Mutating a minibinder against a Streptomyces IS6 family transposase

The surface this 65-residue minibinder covers on the IS6 family transposase consists of a strand, a neighbouring helix and nearby loops. All structures and binding changes here are computed, and none is measured.

Target sequence: MSRATDIDFVFAAALDAKDVFDRLSSGGIQCNIKGKLHFVIDEDELFDWKSTDWELRDAVIDRAASRGPQEIRFGFTGMLDSHHGGDFLLHLGWRRLSFMAEINRKRLHSAPSIGDISWYLEKIAPSLAPLGIQSIEARDA

Starting binder: DKEFNLFIRLKFDGASADDLSEALSMVKVVLDENSDDDNSRTVYTTKVGDIEFTITFSSSSPEKR

A model of the two together, with the target as the first chain:
């Protein structure tokens, strides 16, 4: 059976897509994955994830930020350590950020069928706290 | 054939960085102490500064008639 670990962060005000990317990267989340940025700039709910050379990342991020919260969803892939990572998605309105533990989901040591939610929260939430978190909802099911 | 569902909600009312760090530490403790998949229960919440949080464990078993 496959289980999923998802975390939703809700913010008091609309974020800035570039600021979100920069803060997570500065907080230790590695978005340079074997020389590539994996991303989506979505306006049609088809979620066509793409990759580009890491050296071109600023053009992608600036394009996303220039589009605005009413036009696009912006996502990117990041590693939380050398083994575990997943996808971040900034939803329309840019007040909700989801993390989906898609890469080698980390399991809780004491109960390996359950995702290690506290570990994910410790890796992600501190970098986002200055942006004004209103709520965090995490689910393992 | 049990299915376990874990839901964690933190609700902020002007939380500080220290409050967040303490709340995350408590989440870890609660998960470590209550992650036994033999149990089906709701673990009740507390408040750390201006952060209210709730941790719910639930399991789904074959329904009894």
């Amino acid at each position: 059976m496959s289980r999923a670990t998802d975390i939703d962060f809700v913010f008091a005000a609309a974020l800035d897509a570039k600021d979100v990317f920069d803060r997570l990267s500065s907080g230790g989340i590695q978005c340079n994955i074997k020389g590539k940025l994996h991303f989506v700039i979505d306006e049609d709910e088809l979620f066509d994830w793409k990759s580009t050379d890491w050296e071109l990342r600023d053009a992608v991020i600036d394009r996303a930020a220039s589009r605005g919260p009413q036009e696009i969803r912006f996502g990117f892939t990041g590693m939380l350590d050398s083994h575990h990572g997943g996808d971040f998605l900034l939803h329309l309105g840019w007040r909700r950020l989801s993390f989906m533990a898609e890469i080698n989901r980390k399991r809780l040591h004491s109960a390996p069928s359950i995702g290690d939610i506290s570990w994910y929260l410790e890796k992600i939430a501190p970098s986002l706290a200055p942006l004004g978190i209103q709520s965090i909802e995490a689910r393992d099911a | 054939d049990k299915e376990f569902n874990l839901f964690i909600r933190l609700k902020f009312d002007g939380a500080s960085a220290d409050d967040l760090s303490e709340a995350l530490s408590m989440v870890k403790v609660v998960l470590d102490e209550n992650s036994d998949d033999d149990n089906s229960r709701t673990v009740y919440t507390t408040k750390v500064g201006d952060i209210e949080f709730t941790i719910t464990f639930s399991s789904s078993s074959p329904e009894k008639r």

The binder's first strand pairs with target Q134 to D140, while its first helix lies against target S118 to P126. Each candidate adds binder mutations to the incumbent, the best design so far.

Candidate 1 is L6I+L31M. Binder strand residue L6 touches target I117 and D140, and helix residue L31 touches target S118. With these mutations, the binder's predicted hold tightens, and both are kept. I6 lies against target I114 and I117, retaining the backbone hydrogen bond to D140, while M31 meets I117. Better hydrophobic packing around I117 may explain the gain, though neither mutation is tested alone.

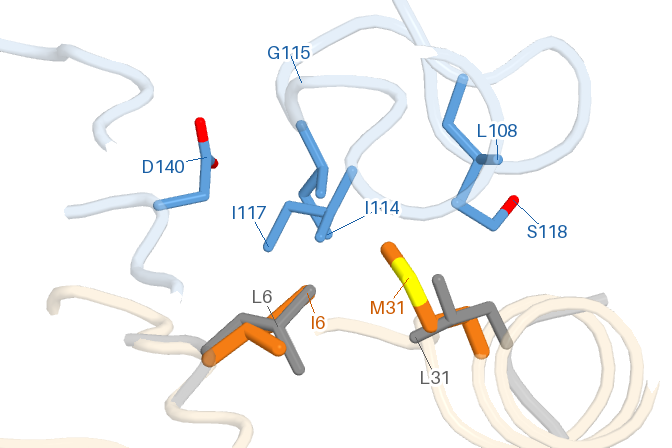
L6I+L31M near target I114, I117, S118 and D140, with old side chains gray, new ones orange and target residues blue. Only one of the repeated predictions is pictured each time, with dashes for its possible hydrogen bonds; some don't hold up in repeat predictions, and the text doesn't count them.

Candidate 2 is N5D+F7L+F12P+L20N. Binder N5, F7 and L20 touch target A141, R139 and A125 respectively. F12 covers target I133 to I136 and bonds to the Q134 backbone. Against the incumbent, this set is predicted to make a far poorer binder. No reliable pose emerges. Proline lacks both the aromatic ring and an amide hydrogen for strand pairing, making F12P a plausible cause.

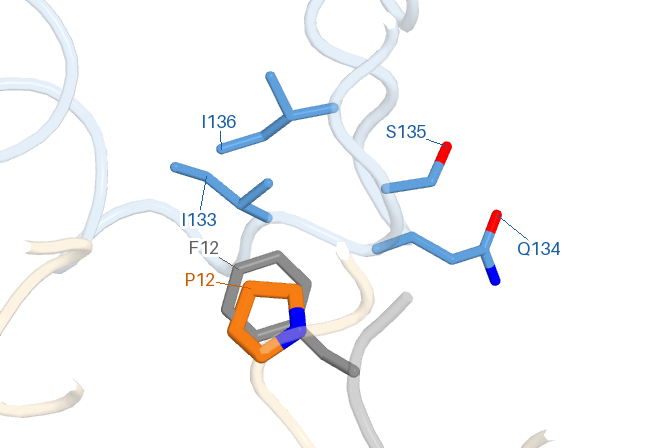
F12P beside target I133, Q134, S135 and I136.

Candidate 3 is N5D+I8V+R9K. Along the binder strand, N5 touches target A141, I8 touches I117, and R9 forms a salt bridge with E137. Predicted affinity rises, and this becomes the incumbent. V8 and K9 preserve the old contacts, D5 adds a salt bridge to target R3, and binder K2 gains a backbone hydrogen bond to target S113. The new charge pair is a likely contributor.

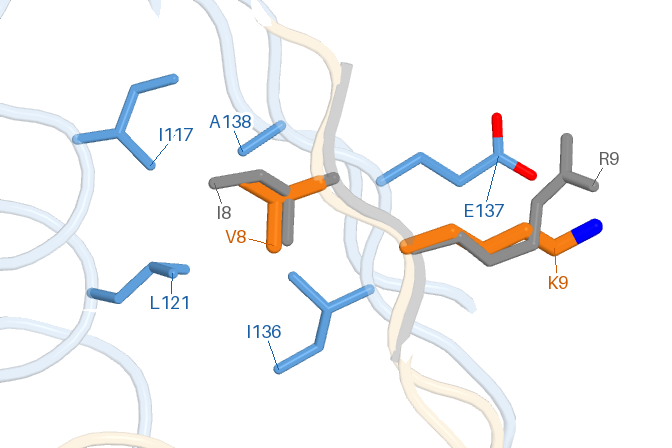
I8V+R9K near target I117, L121, E137 and A138.

Candidate 4 is D1Y+D5Q+S35R. Binder D1 grazes target S113, D5 pairs with target R3, and loop residue S35 hydrogen-bonds to target S110. The takeaway is that modelled binding deteriorates. Y1 and R35 find no steady partner, and neutral Q5 keeps target A141 but loses the salt bridge. The missing polar links probably account for the decline.

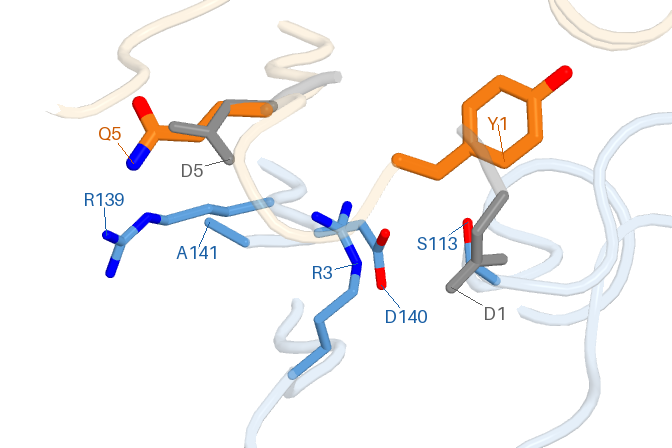
D5Q+D1Y near target R3, S113 and A141.

Candidate 5 is F4T+K11L+L24I+D36L. Binder F4 touches target I114 and has a backbone hydrogen bond to target R3, K11 skims Q134 and S135, and helix residue L24 meets L121 and E122. Loop residue D36 has no stable contact. What the set does is boost predicted binding, so it carries forward. T4 keeps the backbone bond, L11 stays peripheral, I24 adds target S118, and L36 reaches A111. Binder M31 and D32 also pick up target L108 and S110. Wider coverage of that target loop may outweigh the contacts lost by binder K2, K28 and S35.

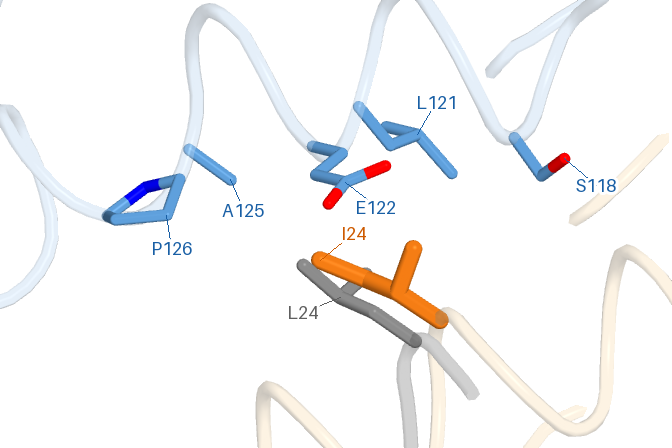
L24I against target S118, L121, E122 and A125.

Candidate 6 is A17D+S35V+I55V. Binder A17, in the helix, and I55, in the third strand, have no steady target contact, while S35 now only brushes target L108, A111 and I114. Introducing these mutations raises computed affinity, and all are retained. V35 settles against those same residues, D17 grazes target A129, and V55 stays off the interface. Valine's match to the nonpolar patch is the likeliest explanation.

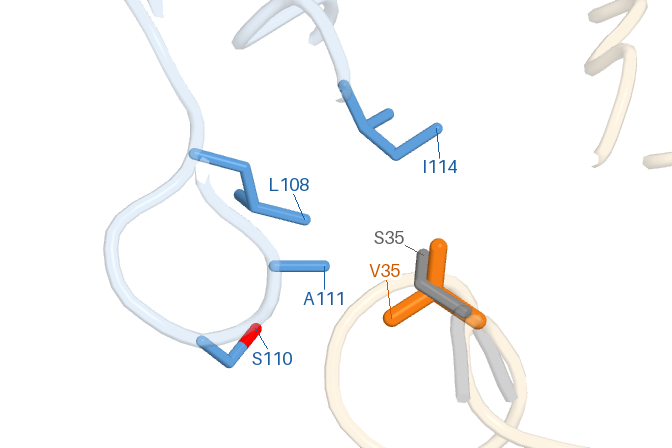
S35V among target L108, S110, A111 and I114.

Candidate 7 is D5T+I6R+L10Y. Binder D5 pairs with target R3, I6 rests on I114 and I117, and L10 meets I136 through both backbone and side chain. The predicted hold loosens drastically. The binder cannot be placed with confidence, perhaps because a charge and a bulky ring disturb hydrophobic sites just as the salt bridge is removed.

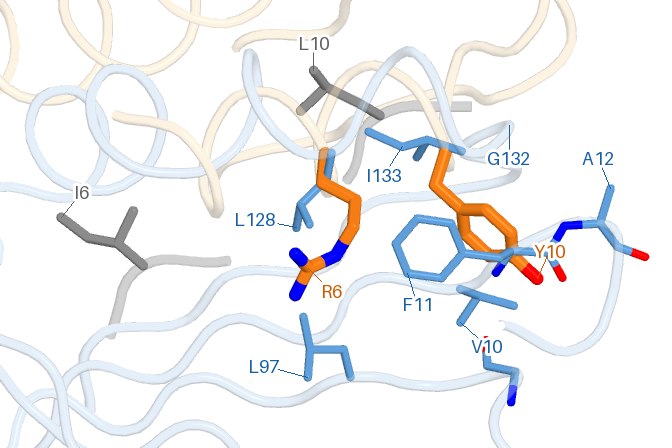
I6R+L10Y laid onto the incumbent's pose, with target residues including F11, L97, L128 and I133.

Candidate 8 is L10H+D32K. Binder L10 lies against target I136, and helix residue D32 hydrogen-bonds to target S110. Compared with the incumbent, the pair is predicted to bind far more weakly. The pose shifts, H10 only skims target Q134, K32 has no steady partner, and binder T4 and I6 lose their backbone bonds to the target. Polar histidine may be unable to anchor the strand as leucine does.

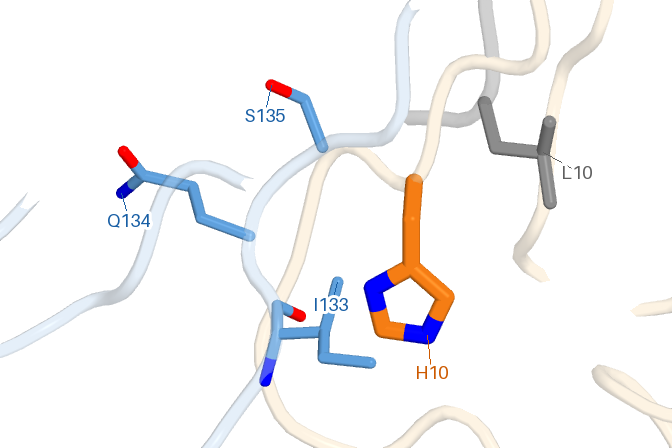
L10H near target I133, Q134 and S135, with the old binder laid onto the new pose.

Candidate 9 is V35R+L36V. In the binder loop, V35 covers target L108, A111 and I114, and L36 lightly contacts S110 and A111. Expected affinity falls. Neither replacement holds a steady contact, although binder M31 reaches target L108. Arginine again fails to engage from position 35, suggesting that a long charged side chain suits this patch poorly.

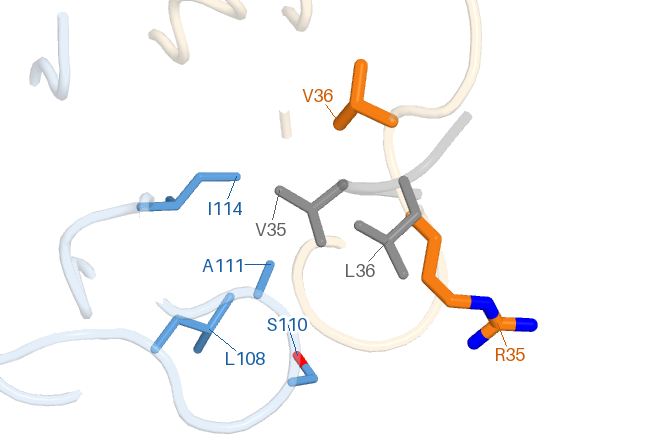
V35R+L36V beside target L108, S110, A111 and I114.

Candidate 10 is V8I+L10K+F12Y. Binder V8 touches target I117, L10 touches I136, and F12 spans I133 to I136, each also pairing with the target backbone. The upshot is that predicted binding deteriorates severely. The binder moves, and all the mutated positions lose contact. Lysine beside hydrophobic target I136 is the main suspect, though the other mutations could contribute.

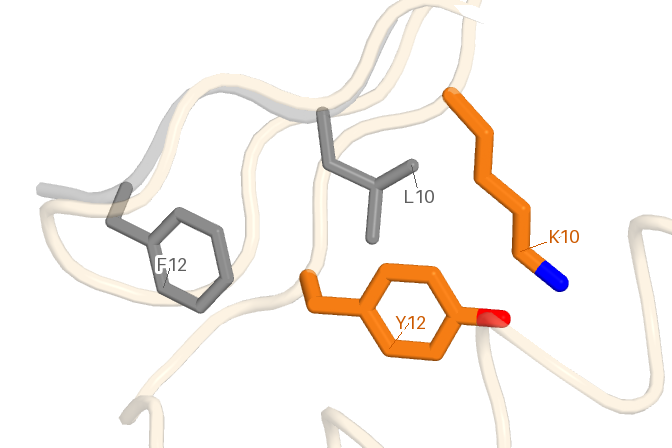
F12Y+L10K with the old binder laid onto the new pose and no target residue near enough to draw.

Candidate 11 is L10V+D32Y+L36T. Binder L10 contacts target I136, D32 bonds to S110, and L36 brushes S110 and A111. The effect is to reduce computed binding greatly. V10 keeps its hold on target I136, Y32 trades S110 for L108, and T36 disengages. These modest contact changes do not explain so large a drop.

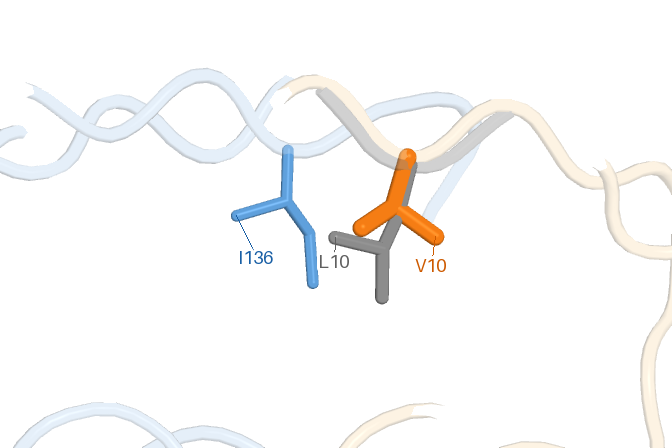
L10V against target I136.

Candidate 12 is L10M+L20Y+V35M. Binder L10 meets target I136, helix residue L20 meets A125, and V35 covers L108, A111 and I114. Introducing the set lowers predicted affinity. M10 retains target I136, Y20 moves from A125 to I133, and M35 loses L108. Shape seems to matter at these sites as well as hydrophobicity.

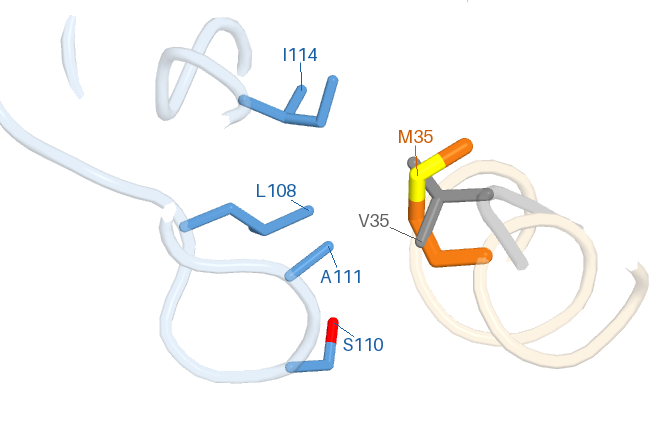
V35M near target L108, S110, A111 and I114.

Candidate 13 is D5V+V8E+D17E+L20F. Binder D5 pairs with target R3, V8 touches I117, D17 grazes A129, and L20 touches A125. The modelled hold loosens sharply. There is no dependable pose to inspect, but a carboxylate beside target I117 and the loss of the salt bridge are both plausible costs.

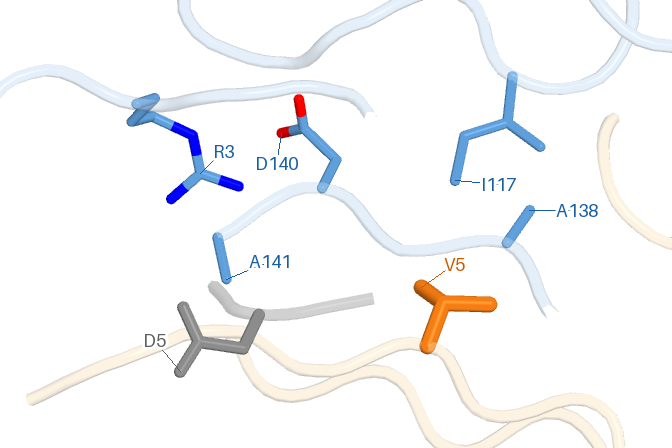
D5V laid onto the incumbent's pose, near target R3, D140 and A141.

Candidate 14 is D5I+I6K+V35L. Binder D5 pairs with target R3, I6 rests on I114 and I117, and V35 covers L108, A111 and I114. Against the incumbent, this is predicted to be a much poorer binder. L35 preserves the loop contacts, but I5 cannot form the salt bridge, and K6 loses target I117 while keeping its backbone bond. Strand pairing alone appears insufficient without matching side chains.

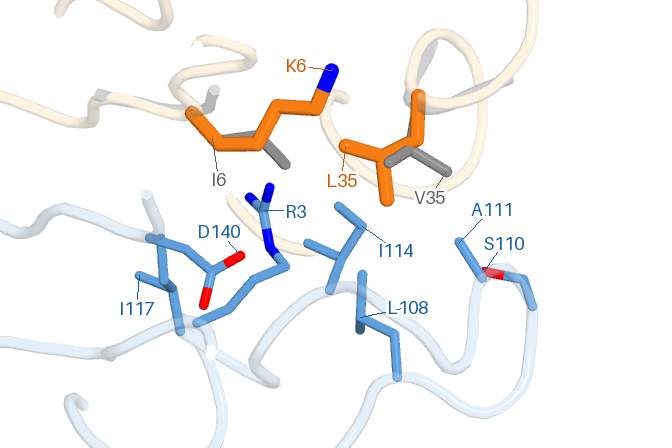
I6K+V35L near target L108, A111, I114, I117 and D140.

Candidate 15 is E3D+L20V+L36I. Binder E3 skims target R3, L20 touches A125, and L36 brushes S110 and A111. Computed affinity falls steeply. D3 remains marginal, V20 switches to target A129, and I36 disengages, while binder I24 and D32 lose target S118 and S110. Shorter valine may reseat the helix, though the contacts leave the size of the loss unexplained.

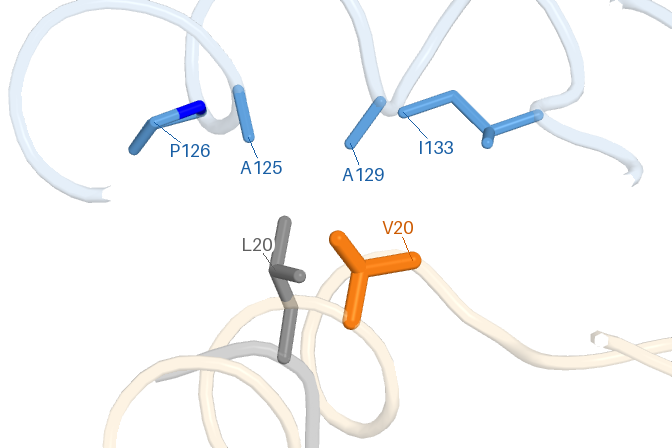
L20V near target A125, P126, A129 and I133.

Candidate 16 is M31I+D37S+S58I. Binder M31 touches target I117, while D37 in the loop and S58 in the third strand have no steady target partner. The takeaway is that predicted binding improves, making this the incumbent. I31 only grazes target L108 and I117, and S37 and I58 stay off the interface. Binder K28 replaces I24 against target S118, and D32 loses its bond to S110. The contacts offer no clear reason for the gain.

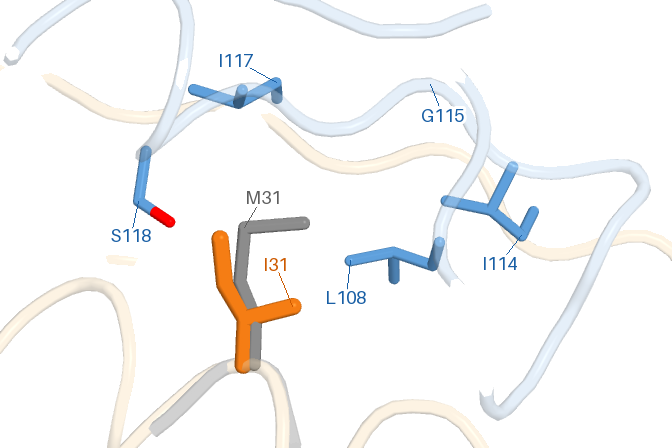
M31I near target L108, I114, I117 and S118.

Candidate 17 is K28R+N39E+S40P+R65N. Binder helix residue K28 touches target S118, and the others sit in loops without stable target contacts. Introducing these mutations keeps predicted affinity about the same, so the incumbent stays. R28 adds salt bridges to target D116 and E122 and a hydrogen bond to S118, while the loop residues remain unengaged. The new polar links may only repay the cost of shedding water, or the loop mutations may offset them.

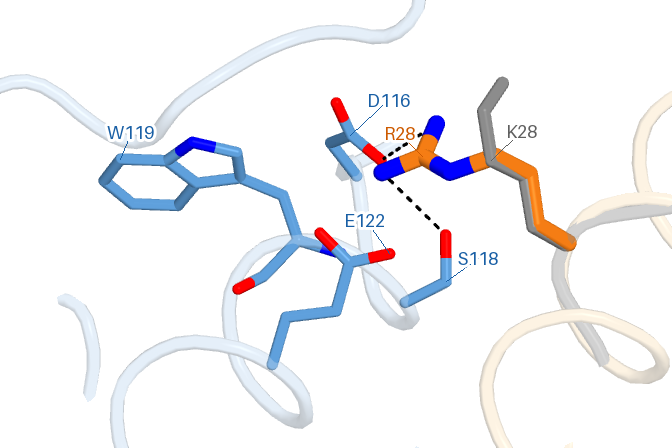
K28R near target D116, S118, W119 and E122.

The best design is candidate 16, predicted to bind far better than the start. It carries F4T+N5D+L6I+I8V+R9K+K11L+A17D+L24I+L31I+S35V+D36L+D37S+I55V+S58I.

Final binder: DKETDIFVKLLFDGASDDDLSEAISMVKVVIDENVLSDNSRTVYTTKVGDIEFTVTFISSSPEKR

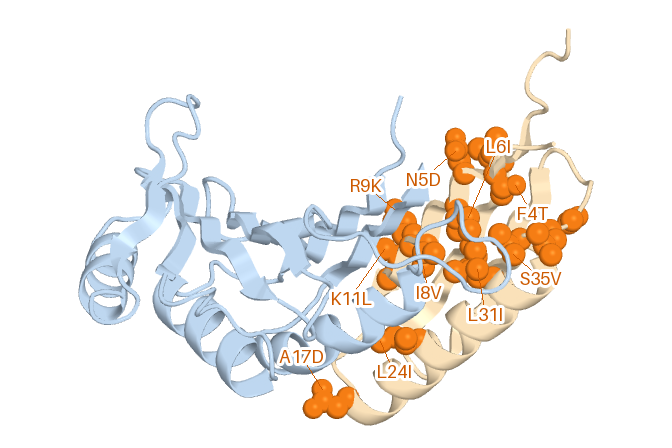
The final complex, with the target pale blue, the binder pale orange and side chains that differ from the start as orange spheres.

Because the mutations come in groups, preferences at single positions are inferences. The predictions favor a binder strand whose positions 6, 8, 10 and 12 pair with the backbone of target D140, A138, I136 and Q134. Its side chains are branched and aliphatic at 6 and 8 against target I117, leucine at 10 against I136, and phenylalanine at 12 over I133 to I136. Aspartate at 5 complements target R3, and a positive charge at 9 complements E137. Beyond the strand, they favor leucine at 20 on target A125, isoleucine at 24 on L121 and E122, and compact, nonpolar valine at 35 on L108, A111 and I114.

The predictions disfavor charges at binder positions 6, 8, 10 and 35, and every candidate that replaces D5, L10, F12 or L20 fares worse. Extra salt bridges from position 28 bring no evident predicted benefit.